An arginine juts from a strand of Doc, the bacterial Death on curing toxin, carrying a positive charge at the edge of a patch of hydrophobic side chains. A 93-residue minibinder is modelled with its second and third helices across this site.

Target sequence: MIVRIAAKAERDLEAIGDRIAVDNPARALGFVSELRDKCFGLADFPERFPLVPRYEAHGVRHRVHGSYLIFYRVQPEIVFHVLHGATDYADVRFAS

Starting binder: SEEFKRLAREAIKVLEELEKNPHFRKQVPLMIIQLEDMLTQKDKEIISEQIQIVINLSEEGIKEAKKLGDKKTTKLFKKVLKIAKKMQKILNQ

Computed backbone of the complex, before any changes:
């Protein structure tokens, strides 16, 4: 299974890295690498991570890492957002 | 497992009280979602990741509530944090 990272999610990862790098550049690089690893790890048993409540009909699943959520769909497998858990992000998911 | 589920339900009730605060209303539902999934989740790796985000967001909530001078909210997030750390300890046994 090939996991694609959508342009929106690539921009999310860059923004996360930039935000952390203001205070700790070494941690920013490592943390973004961790998020990317978790994105590609979705190729293994992609339906094991839970559907997002209220968005089950859209097939939206999520995997959590640290304070962040990786939002993806299966078939085709695509990561379309990576957002901080305290972000007001519910409305953004519907735009994807 | 019975103690783990009781703790998860306790944390959900505290978070439902936190959800009444408009400042935290939008971010608290995610924490509840993780705890609710833990009630039926069997994959320890998934549960471990879910507990960790609840811990992290609770710590962030404490920091933010203290900045606002909101002592009630601070205490509620501290309670969630204590419960989540206990759940993490049980999971790792």
């Amino acid at each position: 299974m090939i996991v694609r990272i959508a342009a929106k999610a690539e921009r999310d990862l860059e923004a996360i890295g930039d935000r952390i790098a203001v205070d700790n550049p070494a941690r920013a690089l490592g943390f973004v690498s961790e998020l990317r690893d978790k994105c590609f790890g979705l190729a293994d048993f992609p339906e094991r991570f839970p559907l997002v409540p209220r968005y089950e009909a859209h097939g939206v699943r999520h995997r959590v890492h640290g304070s962040y959520l990786i939002f993806y769909r299966v078939q085709p497998e695509i990561v379309f957002h990576v957002l901080h858990g305290a972000t007001d992000y519910a409305d953004v998911r519907f735009a994807s | 497992s019975e103690e783990f589920k009781r703790l998860a339900r306790e944390a959900i009730k505290v978070l439902e009280e936190l959800e009444k605060n408009p400042h935290f209303r939008k971010q608290v539902p995610l924490m509840i979602i993780q705890l609710e999934d833990m009630l039926t989740q069997k994959d320890k790796e998934i549960i471990s990741e879910q507990i960790q985000i609840v811990i992290n967001l609770s710590e962030e909530g404490i920091k933010e509530a203290k900045k606002l001078g909101d002592k009630k909210t601070t205490k509620l997030f501290k309670k969630v944090l204590k419960i989540a750390k206990k759940m993490q300890k049980i999971l790792n046994q």

Every structure and outcome here is computed rather than measured. Each step makes one edit to the template, the best binder so far, and only an edit that improves on it is carried forward.

Problem: The binder's Ile53, in helix 3, rests against the target's Val64, Gly66, Ser67 and Leu69. Does changing isoleucine 53 to aspartate compromise predicted binding?

Solution: Yes, severely. The model can no longer place the binder with confidence, probably because burying a charge against this largely nonpolar surface is costly.

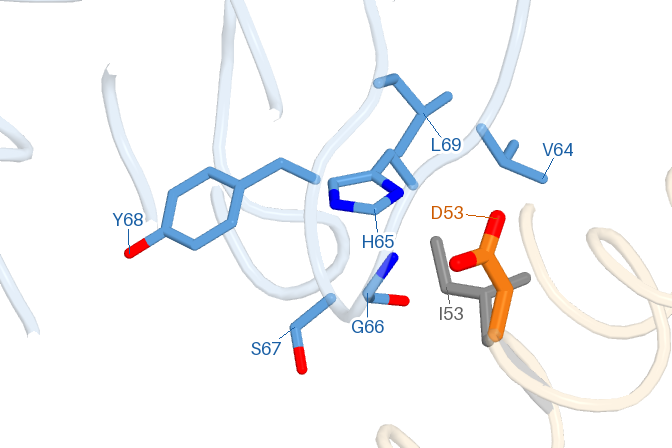
Isoleucine 53 to aspartate, laid onto the template's pose near Val64 and Leu69, with the old side chain gray, the new one orange and target residues blue. Only one of the repeated predictions is pictured each time, with dashes for its possible hydrogen bonds; a bond that most other predictions lack is treated as absent in the text.

Problem: One turn away, Glu49 forms salt bridges with the target's Lys38 and Arg63. How would binding shift on changing glutamate 49 to histidine?

Solution: It is predicted to weaken sharply, and no reliable bound arrangement emerges. A mostly neutral ring presumably cannot replace a carboxylate between two positive charges.

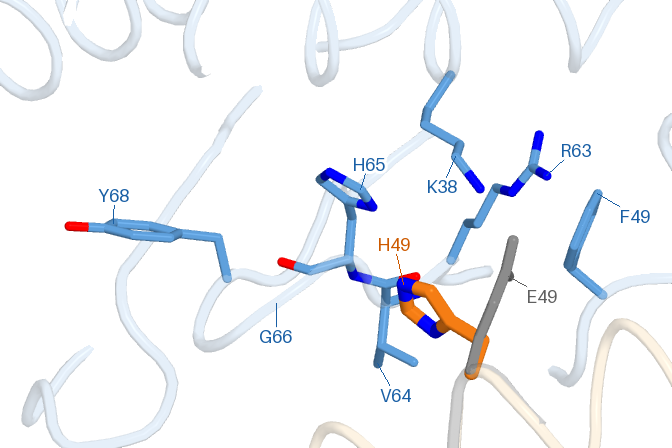
Glutamate 49 to histidine, laid onto the template's pose near the target's Lys38 and Arg63.

Problem: In helix 2, Ile33 leans on the target's Pro53. Is the isoleucine 33 to lysine variant a weaker or stronger partner?

Solution: Apparently neither, by the model's estimate. Lysine still meets Pro53, plausibly through its hydrocarbon stem. The binder's Glu45 loses both its salt bridges, at no evident net cost.

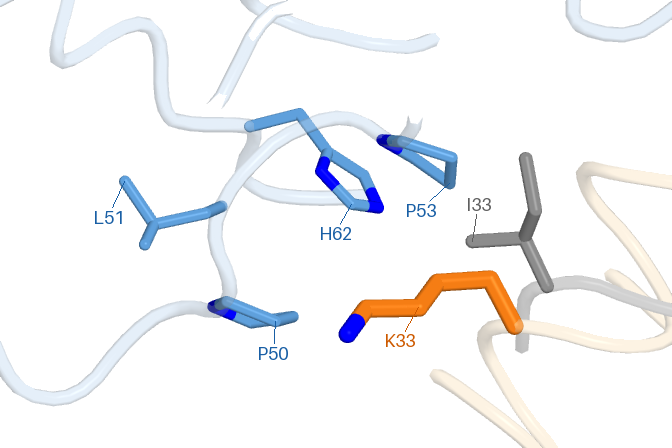
Isoleucine 33 to lysine, beside the target's Pro53.

Problem: In the template, Glu45 of helix 3 pairs with the target's Arg48 and Arg63. Does changing glutamate 45 to histidine compromise binding?

Solution: Yes, predicted binding is weaker. Histidine makes a hydrogen bond to Arg63 in place of the salt bridges. Its ring may suit this positive neighborhood poorly, since the previous step suggests that lost bridges alone need not hurt.

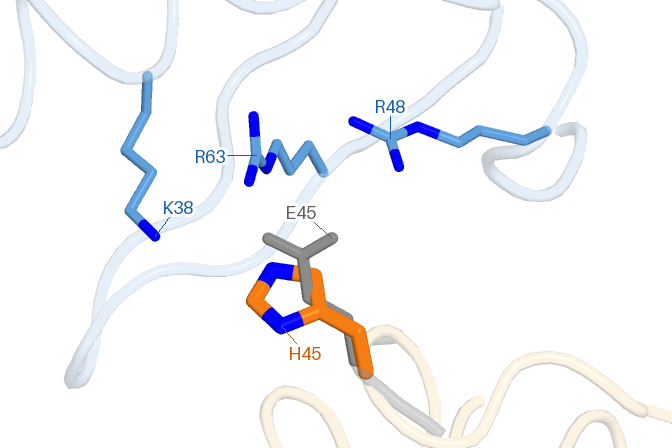
Glutamate 45 to histidine, near the target's Lys38, Arg48 and Arg63.

Problem: Farther along helix 3, Glu60 hydrogen bonds to the target's Ser67 and His84. How would binding respond to changing glutamate 60 to isoleucine?

Solution: It would likely weaken, the model says. Isoleucine only grazes His84, and the binder's Glu45 and Ile53 lose hold of the target's Arg63 and Gly66, respectively. The probable cause is that a hydrocarbon side chain cannot supply the hydrogen bonds.

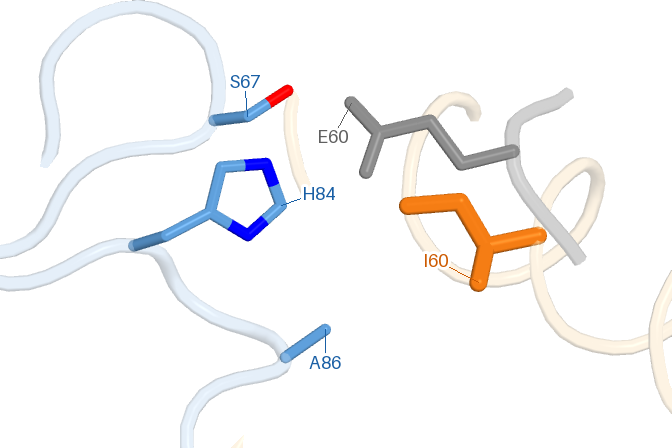
Glutamate 60 to isoleucine, near the target's Ser67 and His84.

Problem: Leu30, in helix 2, touches the target's Leu69 and Gly85. Is the leucine 30 to phenylalanine variant a weaker or stronger partner?

Solution: Stronger, it appears from the prediction. The ring keeps Leu69 and trades Gly85 for the target's Phe71 and Tyr89, likely filling hydrophobic space beyond leucine's reach. Phe30 joins the template.

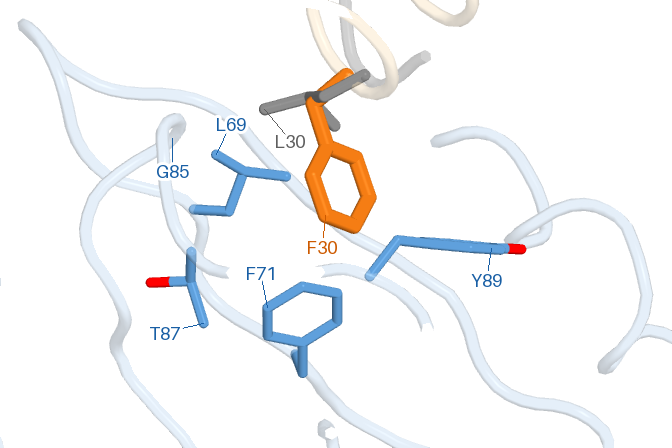
Leucine 30 to phenylalanine, among the target's Leu69, Phe71 and Tyr89.

Problem: The binder's Glu45 still pairs with the target's Arg48 and Arg63. Does changing glutamate 45 to lysine compromise binding?

Solution: Yes, the predicted loss is large. Lysine finds no lasting partner, and although the binder's Phe30 picks up the target's His62, repulsion from the two arginines probably dominates.

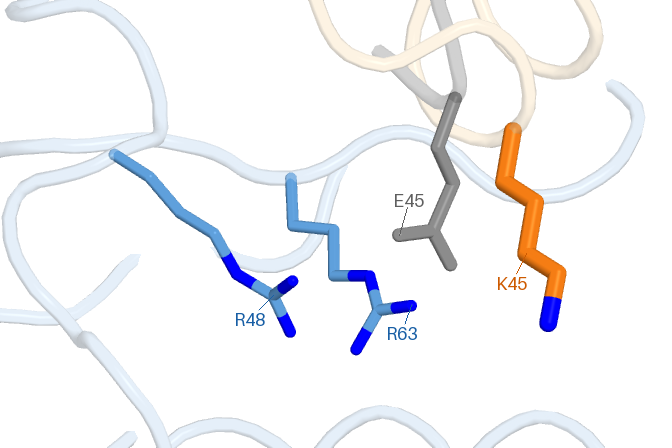
Glutamate 45 to lysine, near the target's Arg48 and Arg63.

Problem: Asp43, in the loop between the binder's two contact helices, forms a salt bridge with the target's Arg48. How would binding shift on changing aspartate 43 to tryptophan?

Solution: Predicted binding hardly moves. Tryptophan lies against the target's Phe45 and Arg48, and the binder's Gln41 gains a hydrogen bond to the Arg48 backbone, while its Ile53 loses the target's Leu69. Gains and losses may cancel.

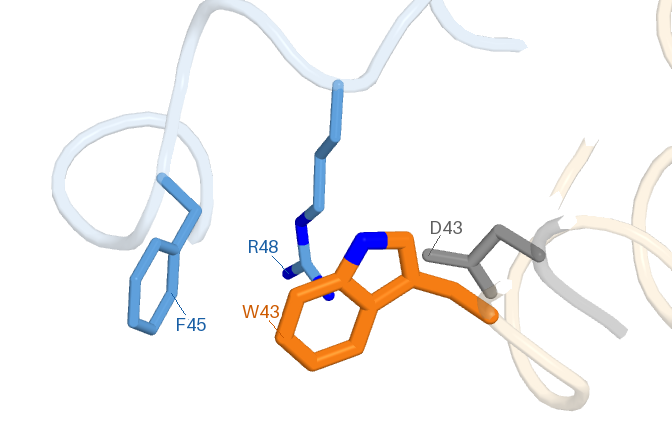
Aspartate 43 to tryptophan, beside the target's Phe45 and Arg48.

Problem: Asn56, in helix 3, sits against the target's Gly66 and hydrogen bonds to its backbone. Is the asparagine 56 to aspartate variant a weaker or stronger partner?

Solution: Far weaker in the model, which settles on no trustworthy complex. Aspartate has nearly the same shape but cannot donate a hydrogen bond, so it may press a negative charge against a backbone oxygen.

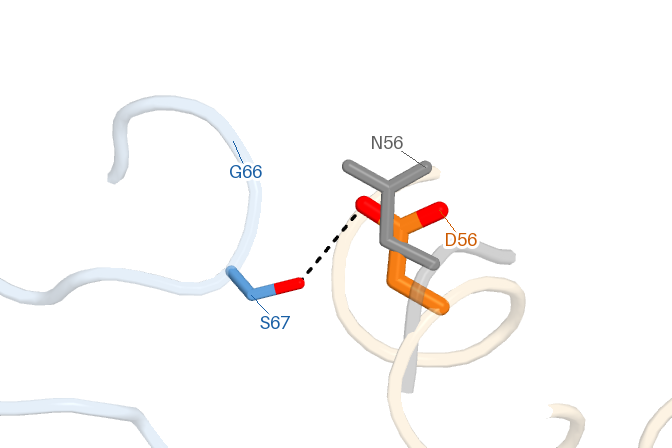
Asparagine 56 to aspartate, near the target's Gly66 and Ser67.

Problem: The binder's Ile53 covers the target's Val64, Gly66, Ser67 and Leu69. Does changing isoleucine 53 to phenylalanine compromise binding?

Solution: It doesn't; predicted binding strengthens. The ring exchanges Gly66 for the target's Gly85 and keeps the rest, suggesting that a larger nonpolar group fits this patch better. The binder's Phe30, Gln34 and Gln41 also gain contacts with the target's His62, Val64 and Arg48, respectively, while its Glu45 loses the Arg48 bridge. Phe53 enters the template.

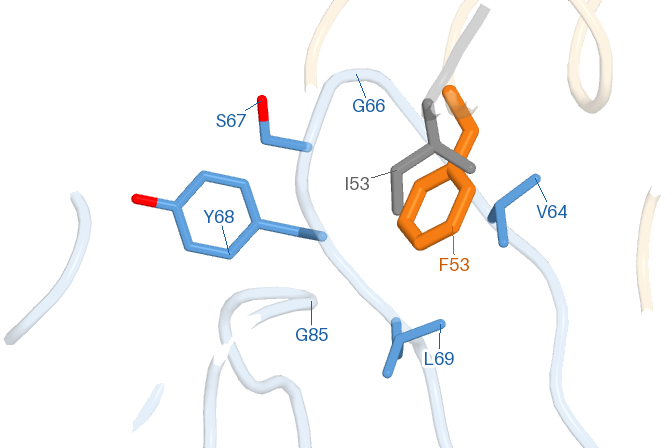
Isoleucine 53 to phenylalanine, among the target's Val64, Ser67, Leu69 and Gly85.

Problem: Leu57, in helix 3, touches the target's Ser67 and Gly85. What happens to binding on changing leucine 57 to valine?

Solution: Little change is predicted. The shorter valine keeps Ser67 and gives up Gly85, perhaps cheaply because the binder's Phe53 now reaches that glycine too.

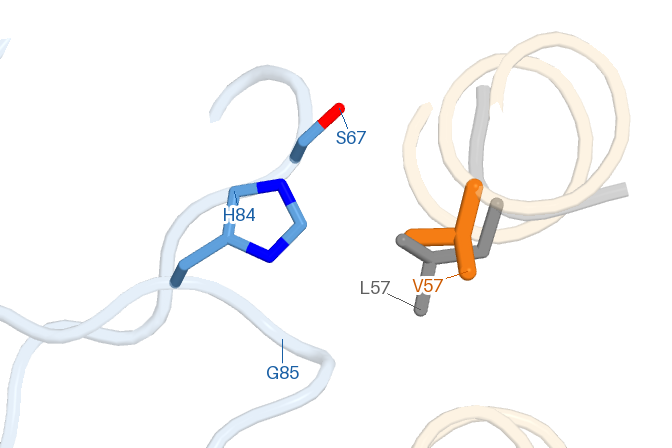
Leucine 57 to valine, near the target's Ser67 and Gly85.

Problem: Gln34, in helix 2, hydrogen bonds to the target's His62 and rests on its Val64. Is the glutamine 34 to isoleucine variant a weaker or stronger partner?

Solution: Neither, as far as the model can tell. Isoleucine retains Val64 without the hydrogen bond, so that bond seems to add little.

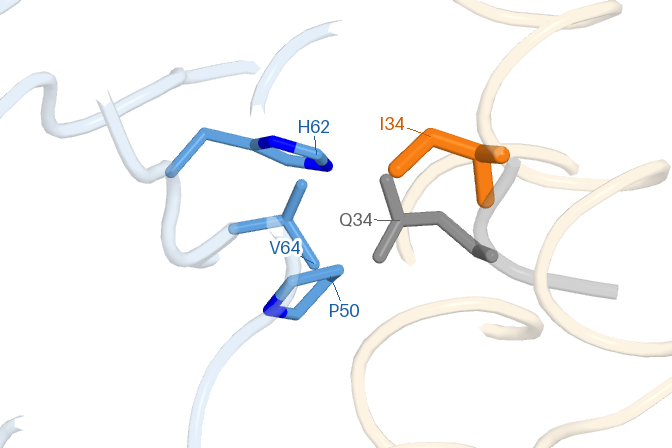
Glutamine 34 to isoleucine, near the target's His62 and Val64.

Problem: In the binder's loop, Asp43 remains paired with the target's Arg48. Does changing aspartate 43 to glutamate compromise binding?

Solution: No, predicted binding is intact. The longer acid only brushes Arg48. As with tryptophan, the bridge looks dispensable, possibly because water competes for these charges.

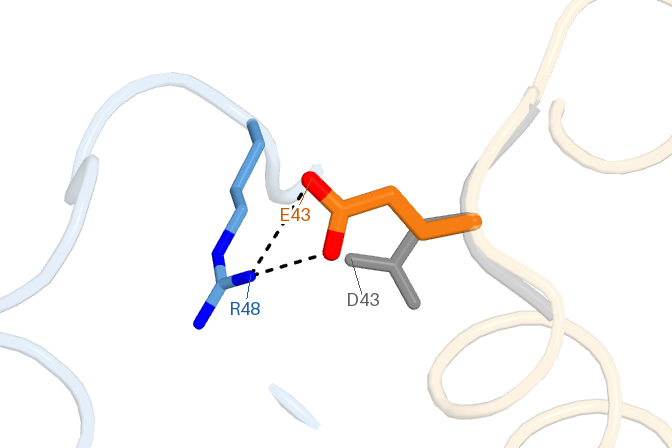
Aspartate 43 to glutamate, beside the target's Arg48.

Problem: Lys26, in helix 2, lies against the target's Asp88 and forms a salt bridge with it. How would binding shift on changing lysine 26 to serine?

Solution: It is expected to stay about level. Serine skims the target's Thr87, Asp88 and Tyr89. New contacts may compensate, as the binder's Ile33 reaches the target's His62 and its Asn56 hydrogen bonds to the target's Ser67.

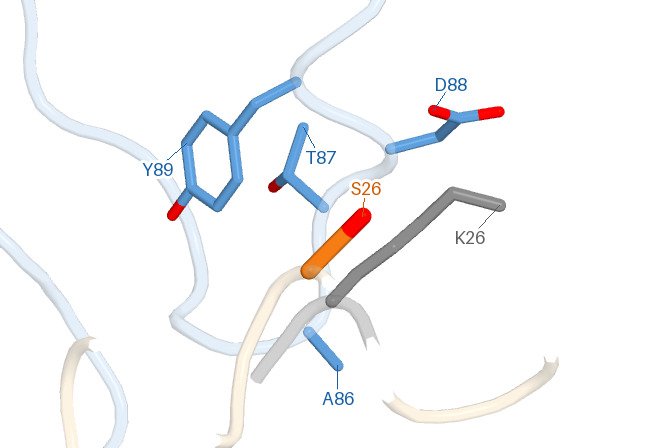
Lysine 26 to serine, near the target's Thr87, Asp88 and Tyr89.

Problem: Asp37, in helix 2, touches the target's Pro50. Is the aspartate 37 to glycine variant a weaker or stronger partner?

Solution: Apparently neither, going by the computed result. Glycine makes no persistent contact with the target, which suggests that an acid resting on proline contributes little.

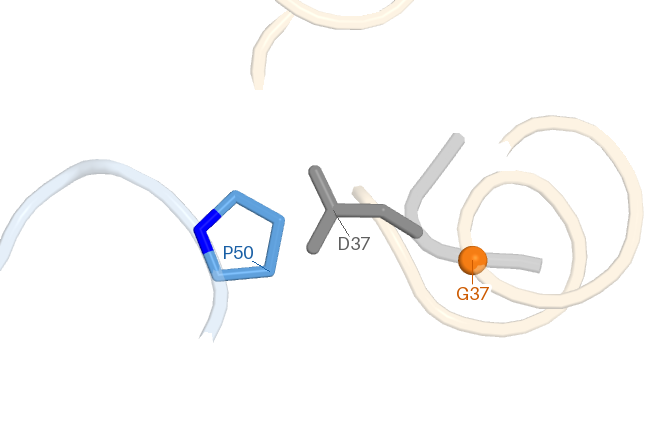
Aspartate 37 to glycine, near the target's Pro50.

Problem: In the current template, Glu45 bridges to the target's Lys38 and Arg63. Does changing glutamate 45 to glutamine compromise binding?

Solution: No, modelled binding holds, though glutamine makes only glancing contact with either residue. On this template a negative charge here seems optional, perhaps because the binder's Glu49 serves the same pair.

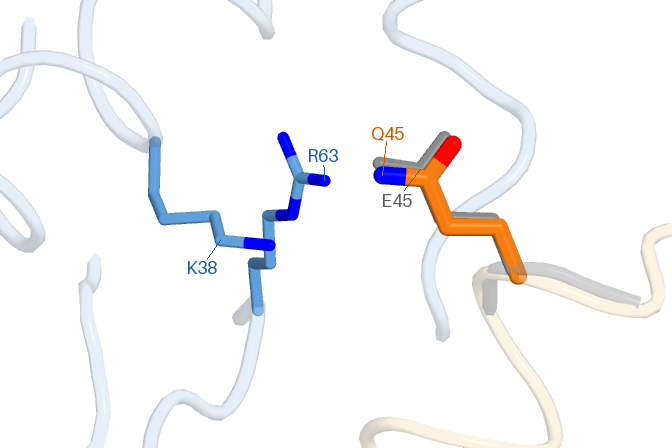
Glutamate 45 to glutamine, near the target's Lys38 and Arg63.

Problem: Gln41, in the binder's loop, hydrogen bonds to the backbone of the target's Arg48. How would binding respond to changing glutamine 41 to glutamate?

Solution: It would probably not shift, the model says. Glutamate settles against Arg48 and forms a salt bridge, apparently swapping one polar interaction for another of similar worth.

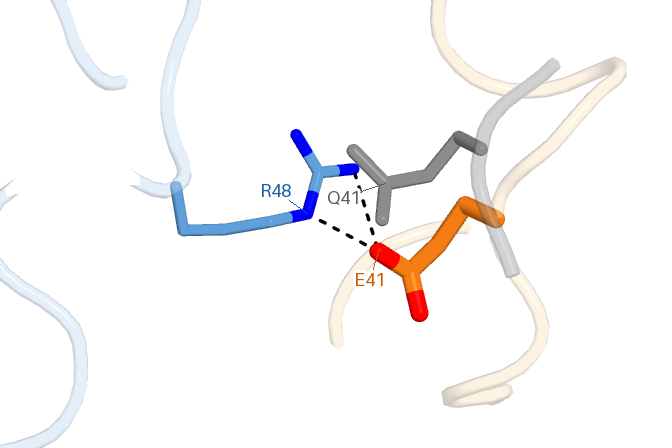
Glutamine 41 to glutamate, beside the target's Arg48.

Problem: Return to the binder's Glu45 and its bridges with the target's Lys38 and Arg63. Is the glutamate 45 to tyrosine variant a weaker or stronger partner?

Solution: Neither, by prediction. Tyrosine hydrogen bonds to Lys38, again suggesting that a neutral polar group can serve. The contacts do not explain why histidine fares worse, though that step uses an earlier template.

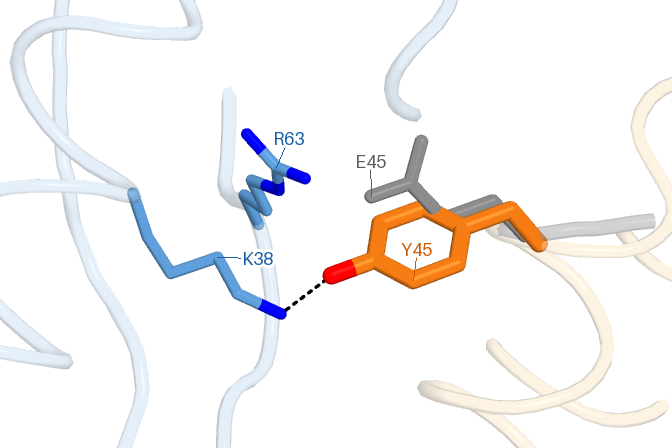
Glutamate 45 to tyrosine, near the target's Lys38 and Arg63.

Problem: Gln27, in helix 2, rests on the target's Ala86. Does changing glutamine 27 to lysine compromise binding?

Solution: It doesn't; the model favors it, and Lys27 is kept. Lysine still touches Ala86. Elsewhere, the binder's Phe30 reaches the target's Val92, its Ile33 meets the target's Tyr89, and its Glu45 regains the target's Arg48, while its Gln41 loses the backbone bond and its Glu49 sits less snugly on the target's Lys38. Attraction to the target's nearby Asp88 might help, but the lysine's own contacts do not explain the gain.

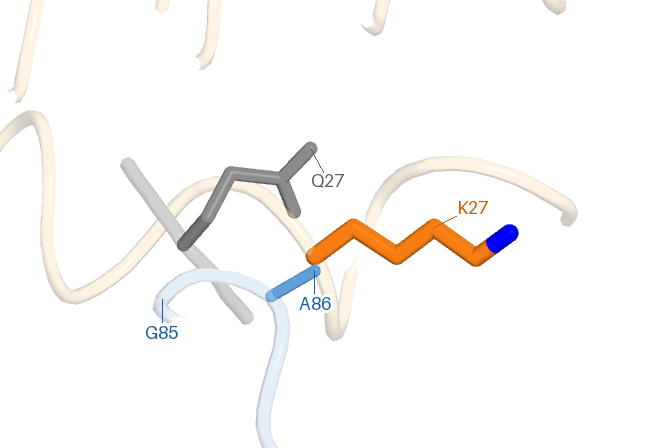
Glutamine 27 to lysine, near the target's Gly85 and Ala86.

The best design of the series combines leucine 30 to phenylalanine, isoleucine 53 to phenylalanine and glutamine 27 to lysine. It ranks far above the start, with a confidently predicted interface.

Final binder: SEEFKRLAREAIKVLEELEKNPHFRKKVPFMIIQLEDMLTQKDKEIISEQIQFVINLSEEGIKEAKKLGDKKTTKLFKKVLKIAKKMQKILNQ

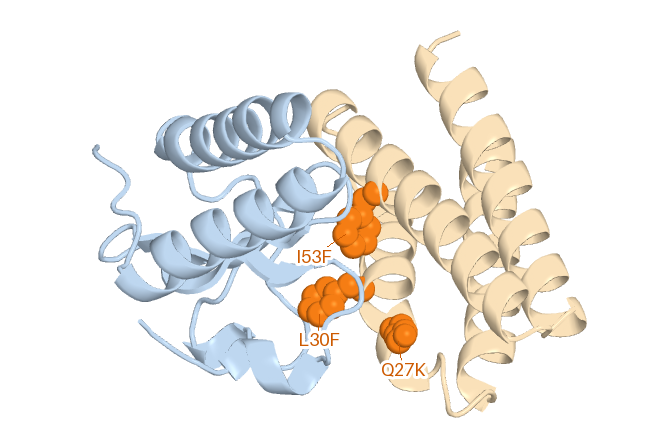
The whole final complex, with the target pale blue, the binder pale orange and the side chains that differ from the start as orange spheres.

So what does Doc want from a binder? The predictions favor large hydrophobic rings at binder positions 30 and 53, the first reaching the target's Leu69, Phe71 and Tyr89, the second covering its Val64, Leu69 and Gly85. Around that center, they favor glutamate at 49 for the target's Lys38 and Arg63, asparagine at 56 against its Gly66, and glutamate at 60 for its Ser67 and His84. Lysine is preferred to glutamine at 27, for less certain reasons.

Binder positions 26, 33, 34, 37, 41, 43 and 57 tolerate the single edits tried, and 45 accepts glutamine or tyrosine on a template carrying both rings. The predictions advise against aspartate at 53 or 56, histidine at 45 or 49, isoleucine at 60, and a positive charge at 45, where the binder faces the target's arginines.